Interviewer: The target is a response regulator receiver protein from Bacteroidota, possibly one domain of it: MKEVSILYICRNADIVDTMVRVINKTENWKGVGVQTDDQAMEIFSENNFDIILLGSGIEDASEKRLRSYFTSRCEDVIVIQHYGGGSGLLQTEILQALSQKE

The starting binder is a nanobody, numbered sequentially along its chain: QVKLQESGGGLVQPGGSLRLSCASSVPISEFILMGWYRQAPGKQRELVAGIGKKGRTNYADSVKGRFTISRDDAKNTVFLQMNSLTTEDTAVYYCNAVLMNSKDSGRYWGQGTQVTVSS

Here is the predicted structure of the unmutated complex.
């Protein structure tokens, strides 16, 4: 089974802790969570990620900055906005995104 | 198994300084990120300063130029030097570490240390 590395970004620390725990429940998925754009960019520059998951509270300017930063450094990275519906929809969103990557 | 213990908090007058320490039960070289967060009453926990595995630092705008994060891998400790303190810096300060790990959250928090800036 292929390992999937996921970077989760959300301004609320408790939500980050919860979402990373949910991500890590899935076999072969490895999640890392951060709260700020600077932390996200530092982690991305030093590690490989398949998916960037943007959580709640990410400002429009930050989303544009982050998307530009990630895609300029890795064309294959998938950036997803998680719009809610709780953790129950997360797996479906990620699997759909991965299927588009072929 | 990962345990983080903060120390160095206390009461200080405005303009004063404090140095916080966060001791880790495991080598801090294993973490991909460490940082200091703070939570004032009625507010969300916010990042104050972070430090990466290779020593790159980042700071909240409100503390830039006044606070310095550093690490000492030989002592398994991360520090926060806090200068020119104001009453707006009053909060519980938490050490946080991030481990890239597939079996748990990979995020570890200390118990917190109170910093109070009062004249």
């Amino acid at each position: 089974m292929k390992e999937v590395s996921i970077l989760y970004i959300c301004r609320n620390a408790d939500i980050v802790d919860t979402m990373v725990r949910v991500i890590n429940k899935t076999e072969n998925w490895k999640g890392v969570g951060v709260q700020t754009d600077d932390q996200a960019m530092e982690i991305f520059s030093e590690n490989n990620f398949d998916i960037i998951l943007l959580g709640s509270g990410i400002e429009d300017a930050s989303e544009k900055r982050l998307r530009s930063y990630f895609t300029s450094r890795c064309e294959d990275v998938i950036v997803i906005q998680h719009y809610g519906g709780g953790s129950g929809l997360l797996q479906t969103e990620i699997l759909q995104a991965l299927s588009q990557k072929e | 198994q990962v345990k983080l213990q903060e120390s160095g908090g206390g009461l200080v007058q405005p303009g004063g300084s404090l140095r916080l320490s966060c001791a880790s039960s495991v080598p801090i070289s294993e973490f991909i990120l460490m940082g200091w967060y703070r939570q004032a009453p009625g507010k969300q926990r916010e990042l104050v300063a972070g430090i990466g595995k290779k020593g790159r630092t980042n700071y909240a705008d409100s503390v830039k130029g006044r606070f310095t994060i550093s690490r000492d891998d030989a002592k398994n400790t991360v520090f926060l030097q806090m200068n020119s303190l104001t009453t707006e810096d009053t909060a519980v300060y938490y050490c946080n570490a991030v481990l890239m790990n597939s079996k748990d959250s990979g995020r570890y928090w200390g118990q917190g240390t109170q910093v109070t800036v009062s004249s």

Designer: All structures and changes in binding here are predictions, not measurements.

Interviewer: With the binder's Asn101 to Asp and Asp104 to Lys, does it become less sticky toward the target?

Designer: Yes, it is predicted to be less sticky. In CDR3, Asn101 has no steady contact, while Asp104 makes a backbone hydrogen bond with the target's Asn24. The variant cannot be placed reliably, so the cause is unclear.

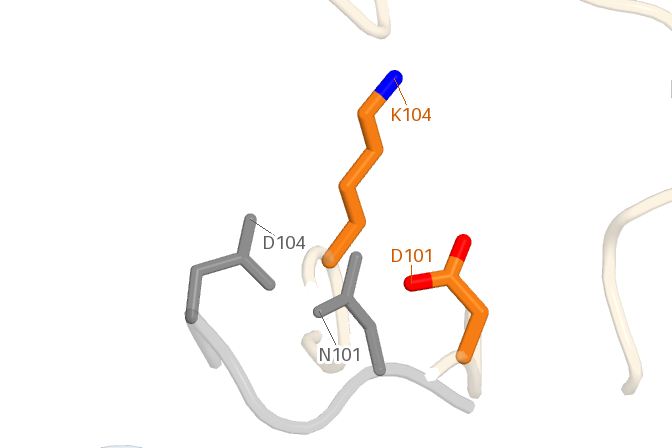
Asn101 to Asp and Asp104 to Lys, with old side chains gray and new ones orange; target residues, blue elsewhere, are too distant to draw. Only one of the repeated predictions is pictured each time, with dashes for its possible hydrogen bonds; some don't hold up in repeat predictions, and the text doesn't count them.

Interviewer: Does Gly52 to Glu with Asn58 to Ser gain or lose affinity compared with the running best?

Designer: It loses much of its predicted affinity. In CDR2, Gly52's backbone hydrogen-bonds to the target's Glu42, and Asn58 rests against the target's Asp38. No dependable pose emerges. A new carboxylate may be repelled by this acidic helix, though either mutation could be responsible.

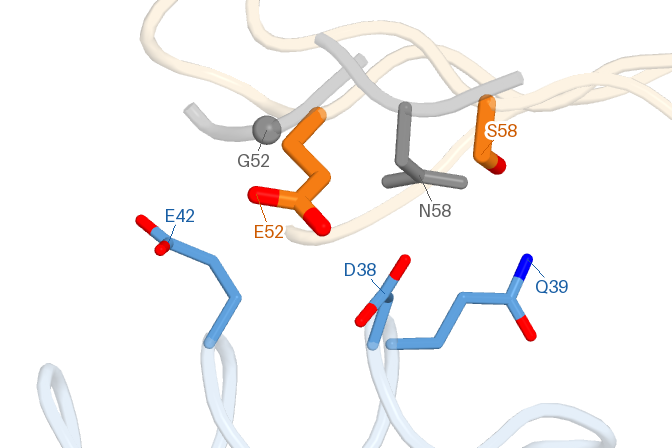
Gly52 to Glu and Asn58 to Ser, with the target's Asp38, Gln39 and Glu42.

Interviewer: Is binding gained or reduced with Asn58 to Thr and Met100 to Thr?

Designer: Greatly reduced, in the prediction. Met100 in CDR3 lies against the target's Val32, Asn47 and Phe49. Short, polar threonine probably covers that largely greasy patch poorly, but the placement is uncertain and position 58 also changes.

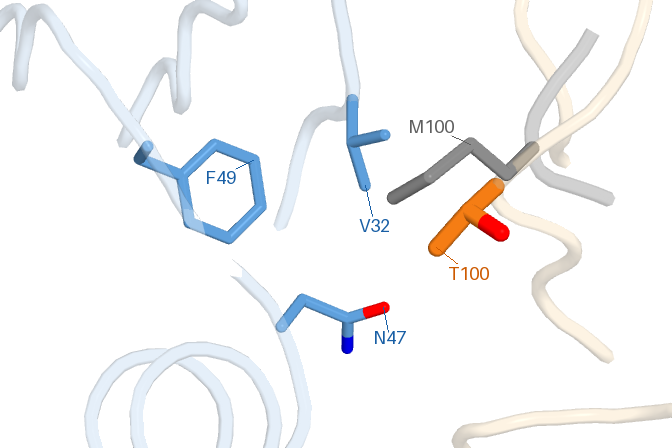
Met100 to Thr, with the target's Val32, Asn47 and Phe49.

Interviewer: Do Leu33 to Ala and Asn58 to Lys make the binder less sticky?

Designer: Yes, far less sticky, as modelled. Leu33 in CDR1 leans on the target's Gln39 and Ile43, and alanine would offer less surface. Lysine might seem suited to the target's Asp38, but the pair yields no trustworthy pose to judge that from.

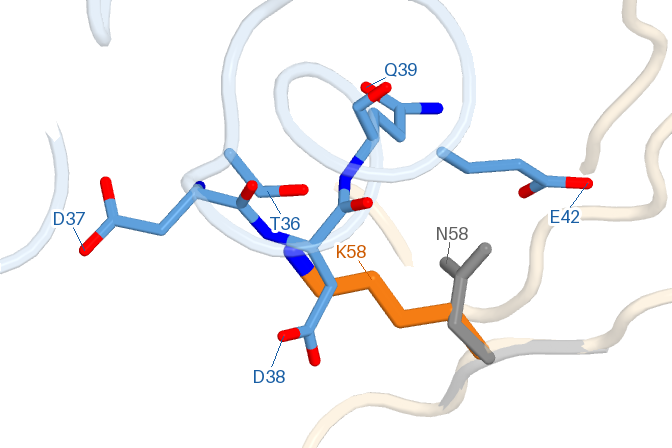
Asn58 to Lys, with the target's Asp38, Gln39 and Glu42.

Interviewer: Does Ile32 to Thr with Leu33 to Phe gain or lose affinity?

Designer: It loses heavily in computed affinity. These CDR1 neighbors both touch the target's Ile43, and Ile32 also meets the target's Val32. Added polarity or added bulk could spoil that fit; without a settled pose, neither can be singled out.

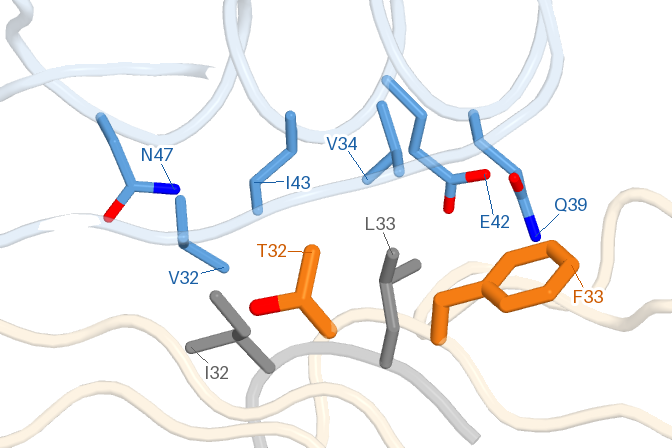
Ile32 to Thr and Leu33 to Phe, with the target's Val32, Gln39 and Ile43.

Interviewer: Is binding gained or reduced with Arg107 to Lys?

Designer: Predicted binding is reduced. Arg107 in CDR3 lies along the target's Val16 and Asp17, forms a salt bridge with that aspartate and hydrogen-bonds to the backbone of the target's Gly33. The lysine variant has no reliable placement, suggesting that charge alone cannot replace arginine's broad, flat end.

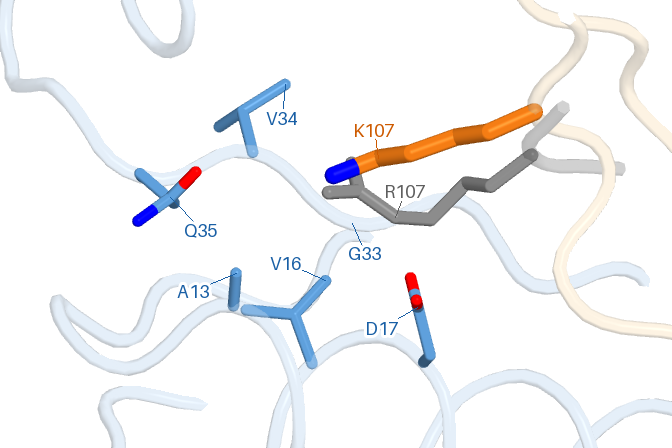
Arg107 to Lys, with the target's Val16, Asp17 and Gly33.

Interviewer: With Ser102 to Phe, does the binder become less sticky?

Designer: Yes, it is expected to be much less sticky. Ser102 only grazes the target's Asn24, which hardly explains so large a loss. The variant's position is unresolved; perhaps the ring disturbs the shape of CDR3.

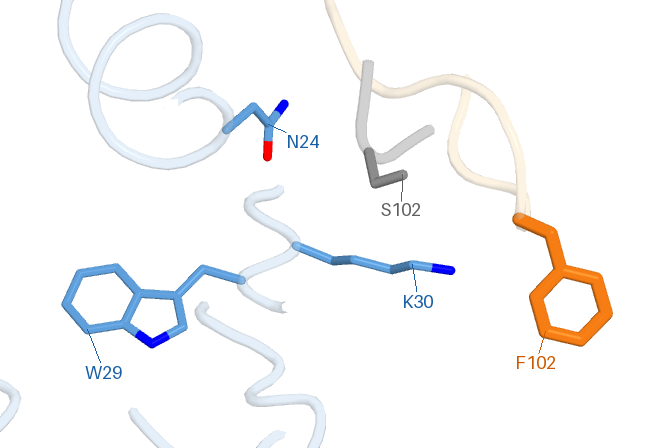
Ser102 to Phe, with the target's Asn24, Trp29 and Lys30.

Interviewer: Does Gly52 to Phe gain or lose affinity?

Designer: It gains predicted affinity and becomes the running best. Glycine's backbone bond gives way to a ring lying across the target's Gln39, Glu42 and Ile43, probably filling vacant space without adding charge. The binder's Arg56 gains a salt bridge to that glutamate, while its Leu33 and Leu47 release the isoleucine and glutamine respectively.

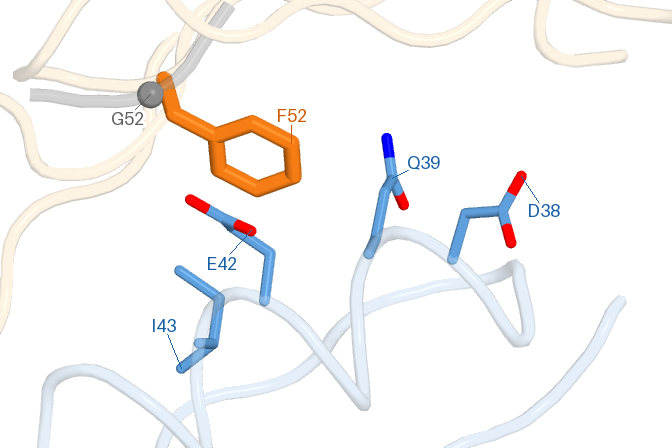
Gly52 to Phe, with the target's Gln39, Glu42 and Ile43.

Interviewer: Is binding gained or reduced with Ser105 to Gln and Arg107 to Val?

Designer: Reduced, as computed. Position 105 leaves the target's Asp17 for its Lys30 and Asn24, hydrogen-bonding to the latter. Val107 touches only the target's Val20, giving up arginine's salt bridge and hydrogen bond. The binder's Ser102 and Asp104 also lose backbone bonds to the target's Asn24, and new salt bridges elsewhere apparently fail to compensate.

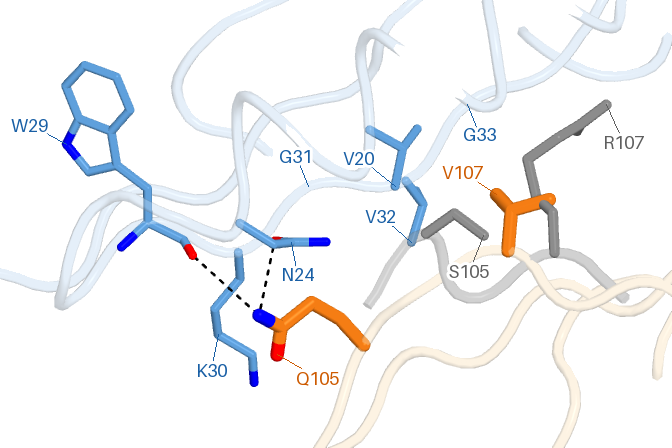
Ser105 to Gln and Arg107 to Val, with the target's Val20, Asn24 and Lys30.

Interviewer: Do Asn58 to Phe and Lys103 to Arg make the binder less sticky?

Designer: Yes, less sticky in the prediction. Phe58 settles against the target's Gln39, which asparagine only brushes, and either residue at 103 scarcely reaches the target's Asn24. These contacts don't explain the loss.

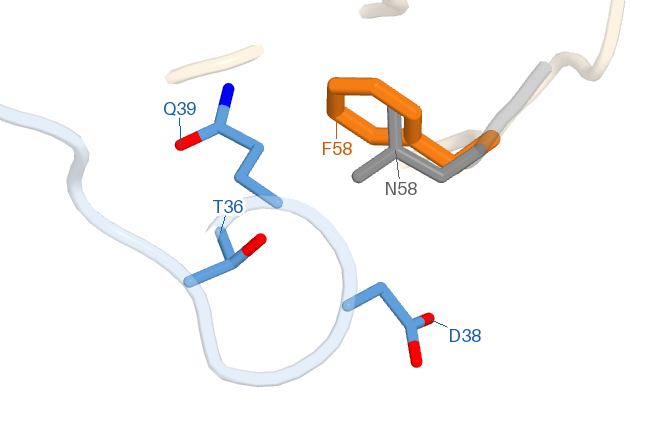
Asn58 to Phe, with the target's Thr36, Asp38 and Gln39.

Interviewer: Does Ser105 to Leu gain or lose affinity?

Designer: It loses a great deal of modelled affinity. Ser105 sits against the target's Asp17, and with leucine no convincing pose appears. A bulky side chain may not fit between CDR3 and that helix.

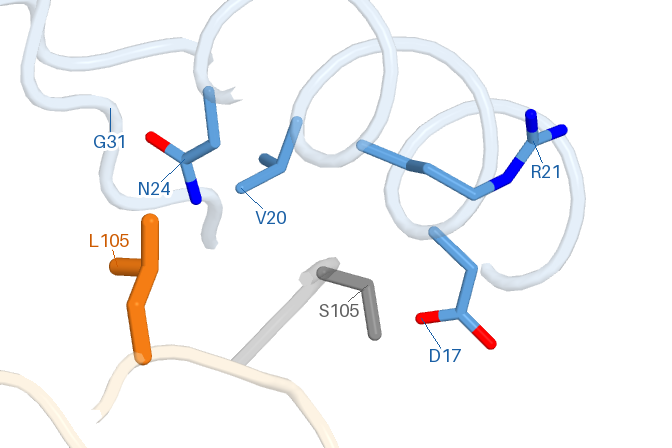
Ser105 to Leu, with the target's Asp17, Val20 and Asn24.

Interviewer: Is binding gained or reduced with Lys54 to Arg?

Designer: Neither; predicted binding is about unchanged, so Lys54 stays. In CDR2, arginine makes fuller contact with the target's Glu46 than lysine does, but it brings the same charge and apparently little else.

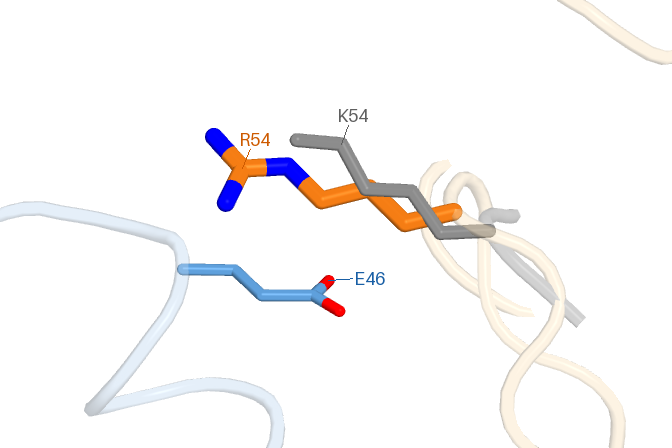
Lys54 to Arg, with the target's Glu46.

Interviewer: With Phe52 to Asp and Arg56 to Thr, does the binder become less sticky?

Designer: Yes, it is computed to be less sticky. Asp52 gives up the ring's contacts with the target's Gln39 and Ile43 and puts negative charge beside its Glu42. Thr56 still touches that glutamate but cannot form a salt bridge. The pose shifts, and both mutations plausibly contribute.

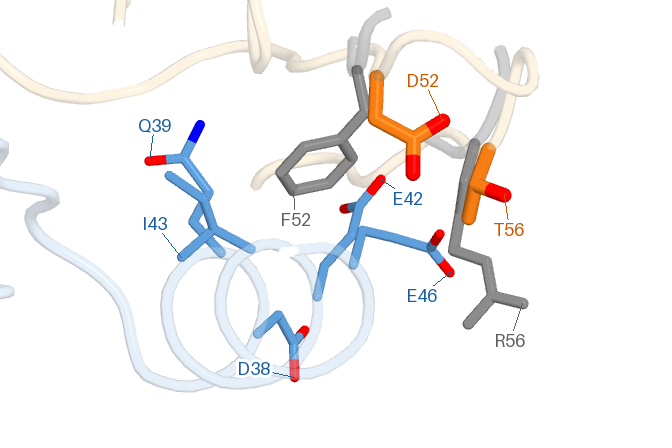
Phe52 to Asp and Arg56 to Thr, with the target's Gln39, Glu42 and Ile43.

Interviewer: Does Ile32 to Val with Met100 to Leu gain or lose affinity?

Designer: Neither; predicted affinity is roughly conserved, and the running best stands. Position 32 keeps the target's Ile43 but loses its Val32. Position 100 keeps that valine but loses the target's Asn47. Both remain hydrophobic, which may be enough.

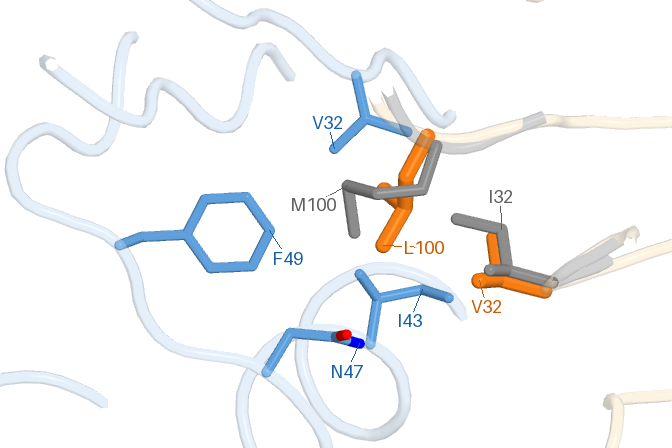
Ile32 to Val and Met100 to Leu, with the target's Val32, Ile43 and Asn47.

Interviewer: Is binding gained or reduced with Ile32 to Leu?

Designer: Neither; modelled binding is about the same, so Ile32 remains. Leucine holds the target's Val32 and releases its Ile43, suggesting this position tolerates different aliphatic shapes.

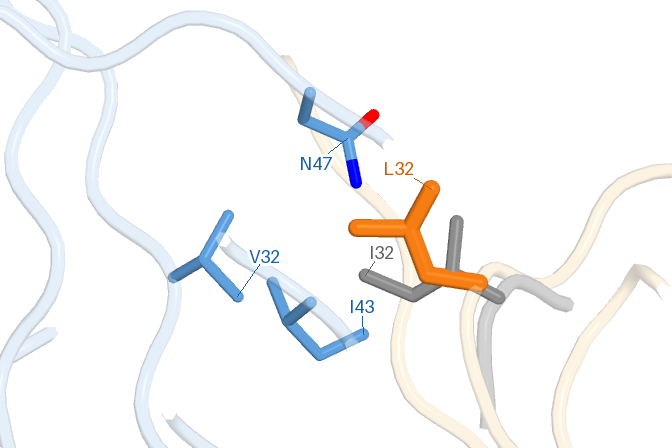
Ile32 to Leu, with the target's Val32 and Ile43.

Interviewer: Does Ser105 to Ala make the binder less sticky?

Designer: No, it is predicted to be stickier, and becomes the running best. Ala105 leaves the target's Asp17, rests on its Lys30 and makes a backbone hydrogen bond with its Asn24, replacing those from the binder's Ser102 and Asp104. The binder's Asn101 gains a backbone bond to that lysine, and its Val98 reaches the target's Val32. A small nonpolar side chain seems to let CDR3 settle differently.

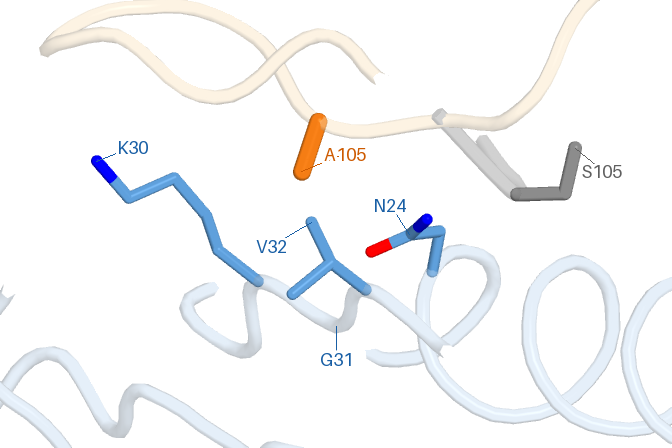
Ser105 to Ala, with the target's Asn24, Lys30 and Val32.

Interviewer: Does Lys103 to Asp gain or lose affinity?

Designer: It loses predicted affinity. Aspartate forms a salt bridge with the target's Lys30, which Lys103 hardly touches. However, the contacts just gained by the binder's Val98, Asn101 and Ala105's backbone disappear, although Asp104's bond returns. The charge pair may come at the expense of the loop's fit.

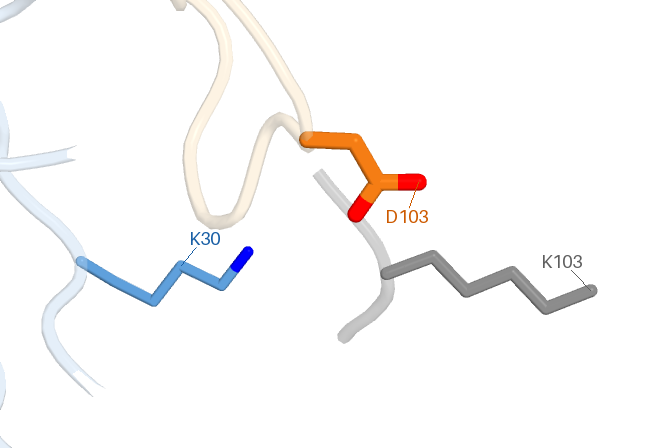
Lys103 to Asp, with the target's Lys30.

Interviewer: Is binding gained or reduced with Met100 to Leu and Arg107 to Tyr?

Designer: Gained, in the prediction, and both carry forward. Leu100 keeps the target's Val32 and Phe49 and adds its Lys30 and Asn47. Tyr107 trades arginine's salt bridge and hydrogen bond for contact across the target's Val16, Asp17 and Val20, where a flat ring plausibly suits the helix surface. The framework's Arg45 gains a salt bridge to the target's Asp14. Neither mutation appears alone, so the credit cannot be divided.

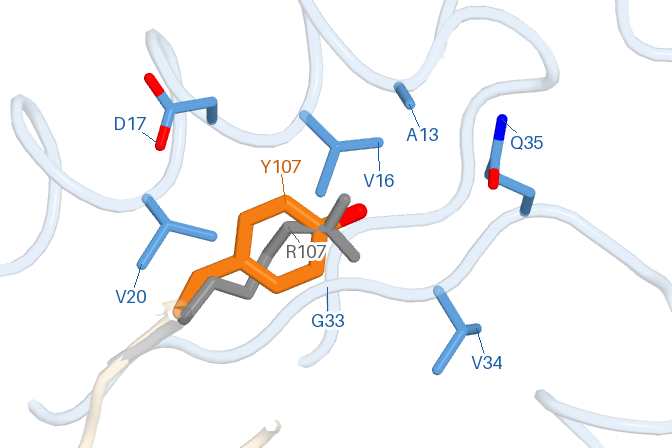
Arg107 to Tyr, with the target's Val16, Asp17 and Val20.

Interviewer: Which design is best overall?

Designer: The one combining Gly52 to Phe, Met100 to Leu, Ser105 to Ala and Arg107 to Tyr. It is predicted to bind far better than the start, with a confidently modelled interface: QVKLQESGGGLVQPGGSLRLSCASSVPISEFILMGWYRQAPGKQRELVAGIFKKGRTNYADSVKGRFTISRDDAKNTVFLQMNSLTTEDTAVYYCNAVLLNSKDAGYYWGQGTQVTVSS

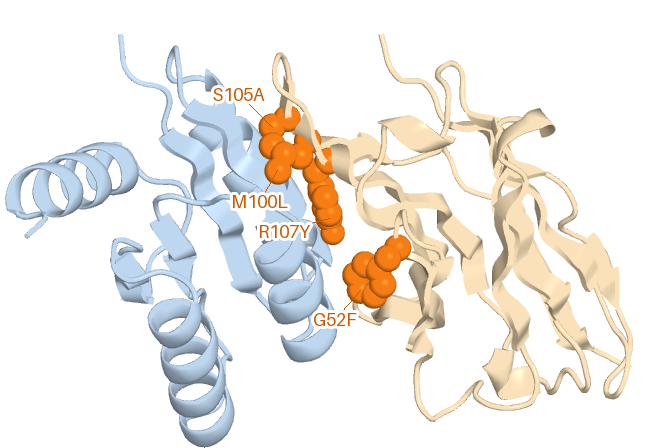
The final complex, target pale blue and binder pale orange, with side chains that differ from the start as orange spheres.

Interviewer: What does this target want from a binder?

Designer: The predictions favor an aromatic ring at binder position 52 against the target's Gln39, Glu42 and Ile43, with positive residues at 54 and 56 facing that helix's acids. They favor aliphatic side chains at 32, 33 and 100, the last covering the target's Val32 and Phe49. In CDR3, alanine suits 105, with the loop's backbone bonding to the target's Asn24 and Lys30, and a broad side chain such as tyrosine suits 107. The framework's Tyr37, Arg45 and Trp109 add support.

They disfavor bulk at 102 or 105, lysine at 107, aspartate at 103 and probably acids at 52. Every variant changing Asn58 also fares worse, though always alongside another mutation.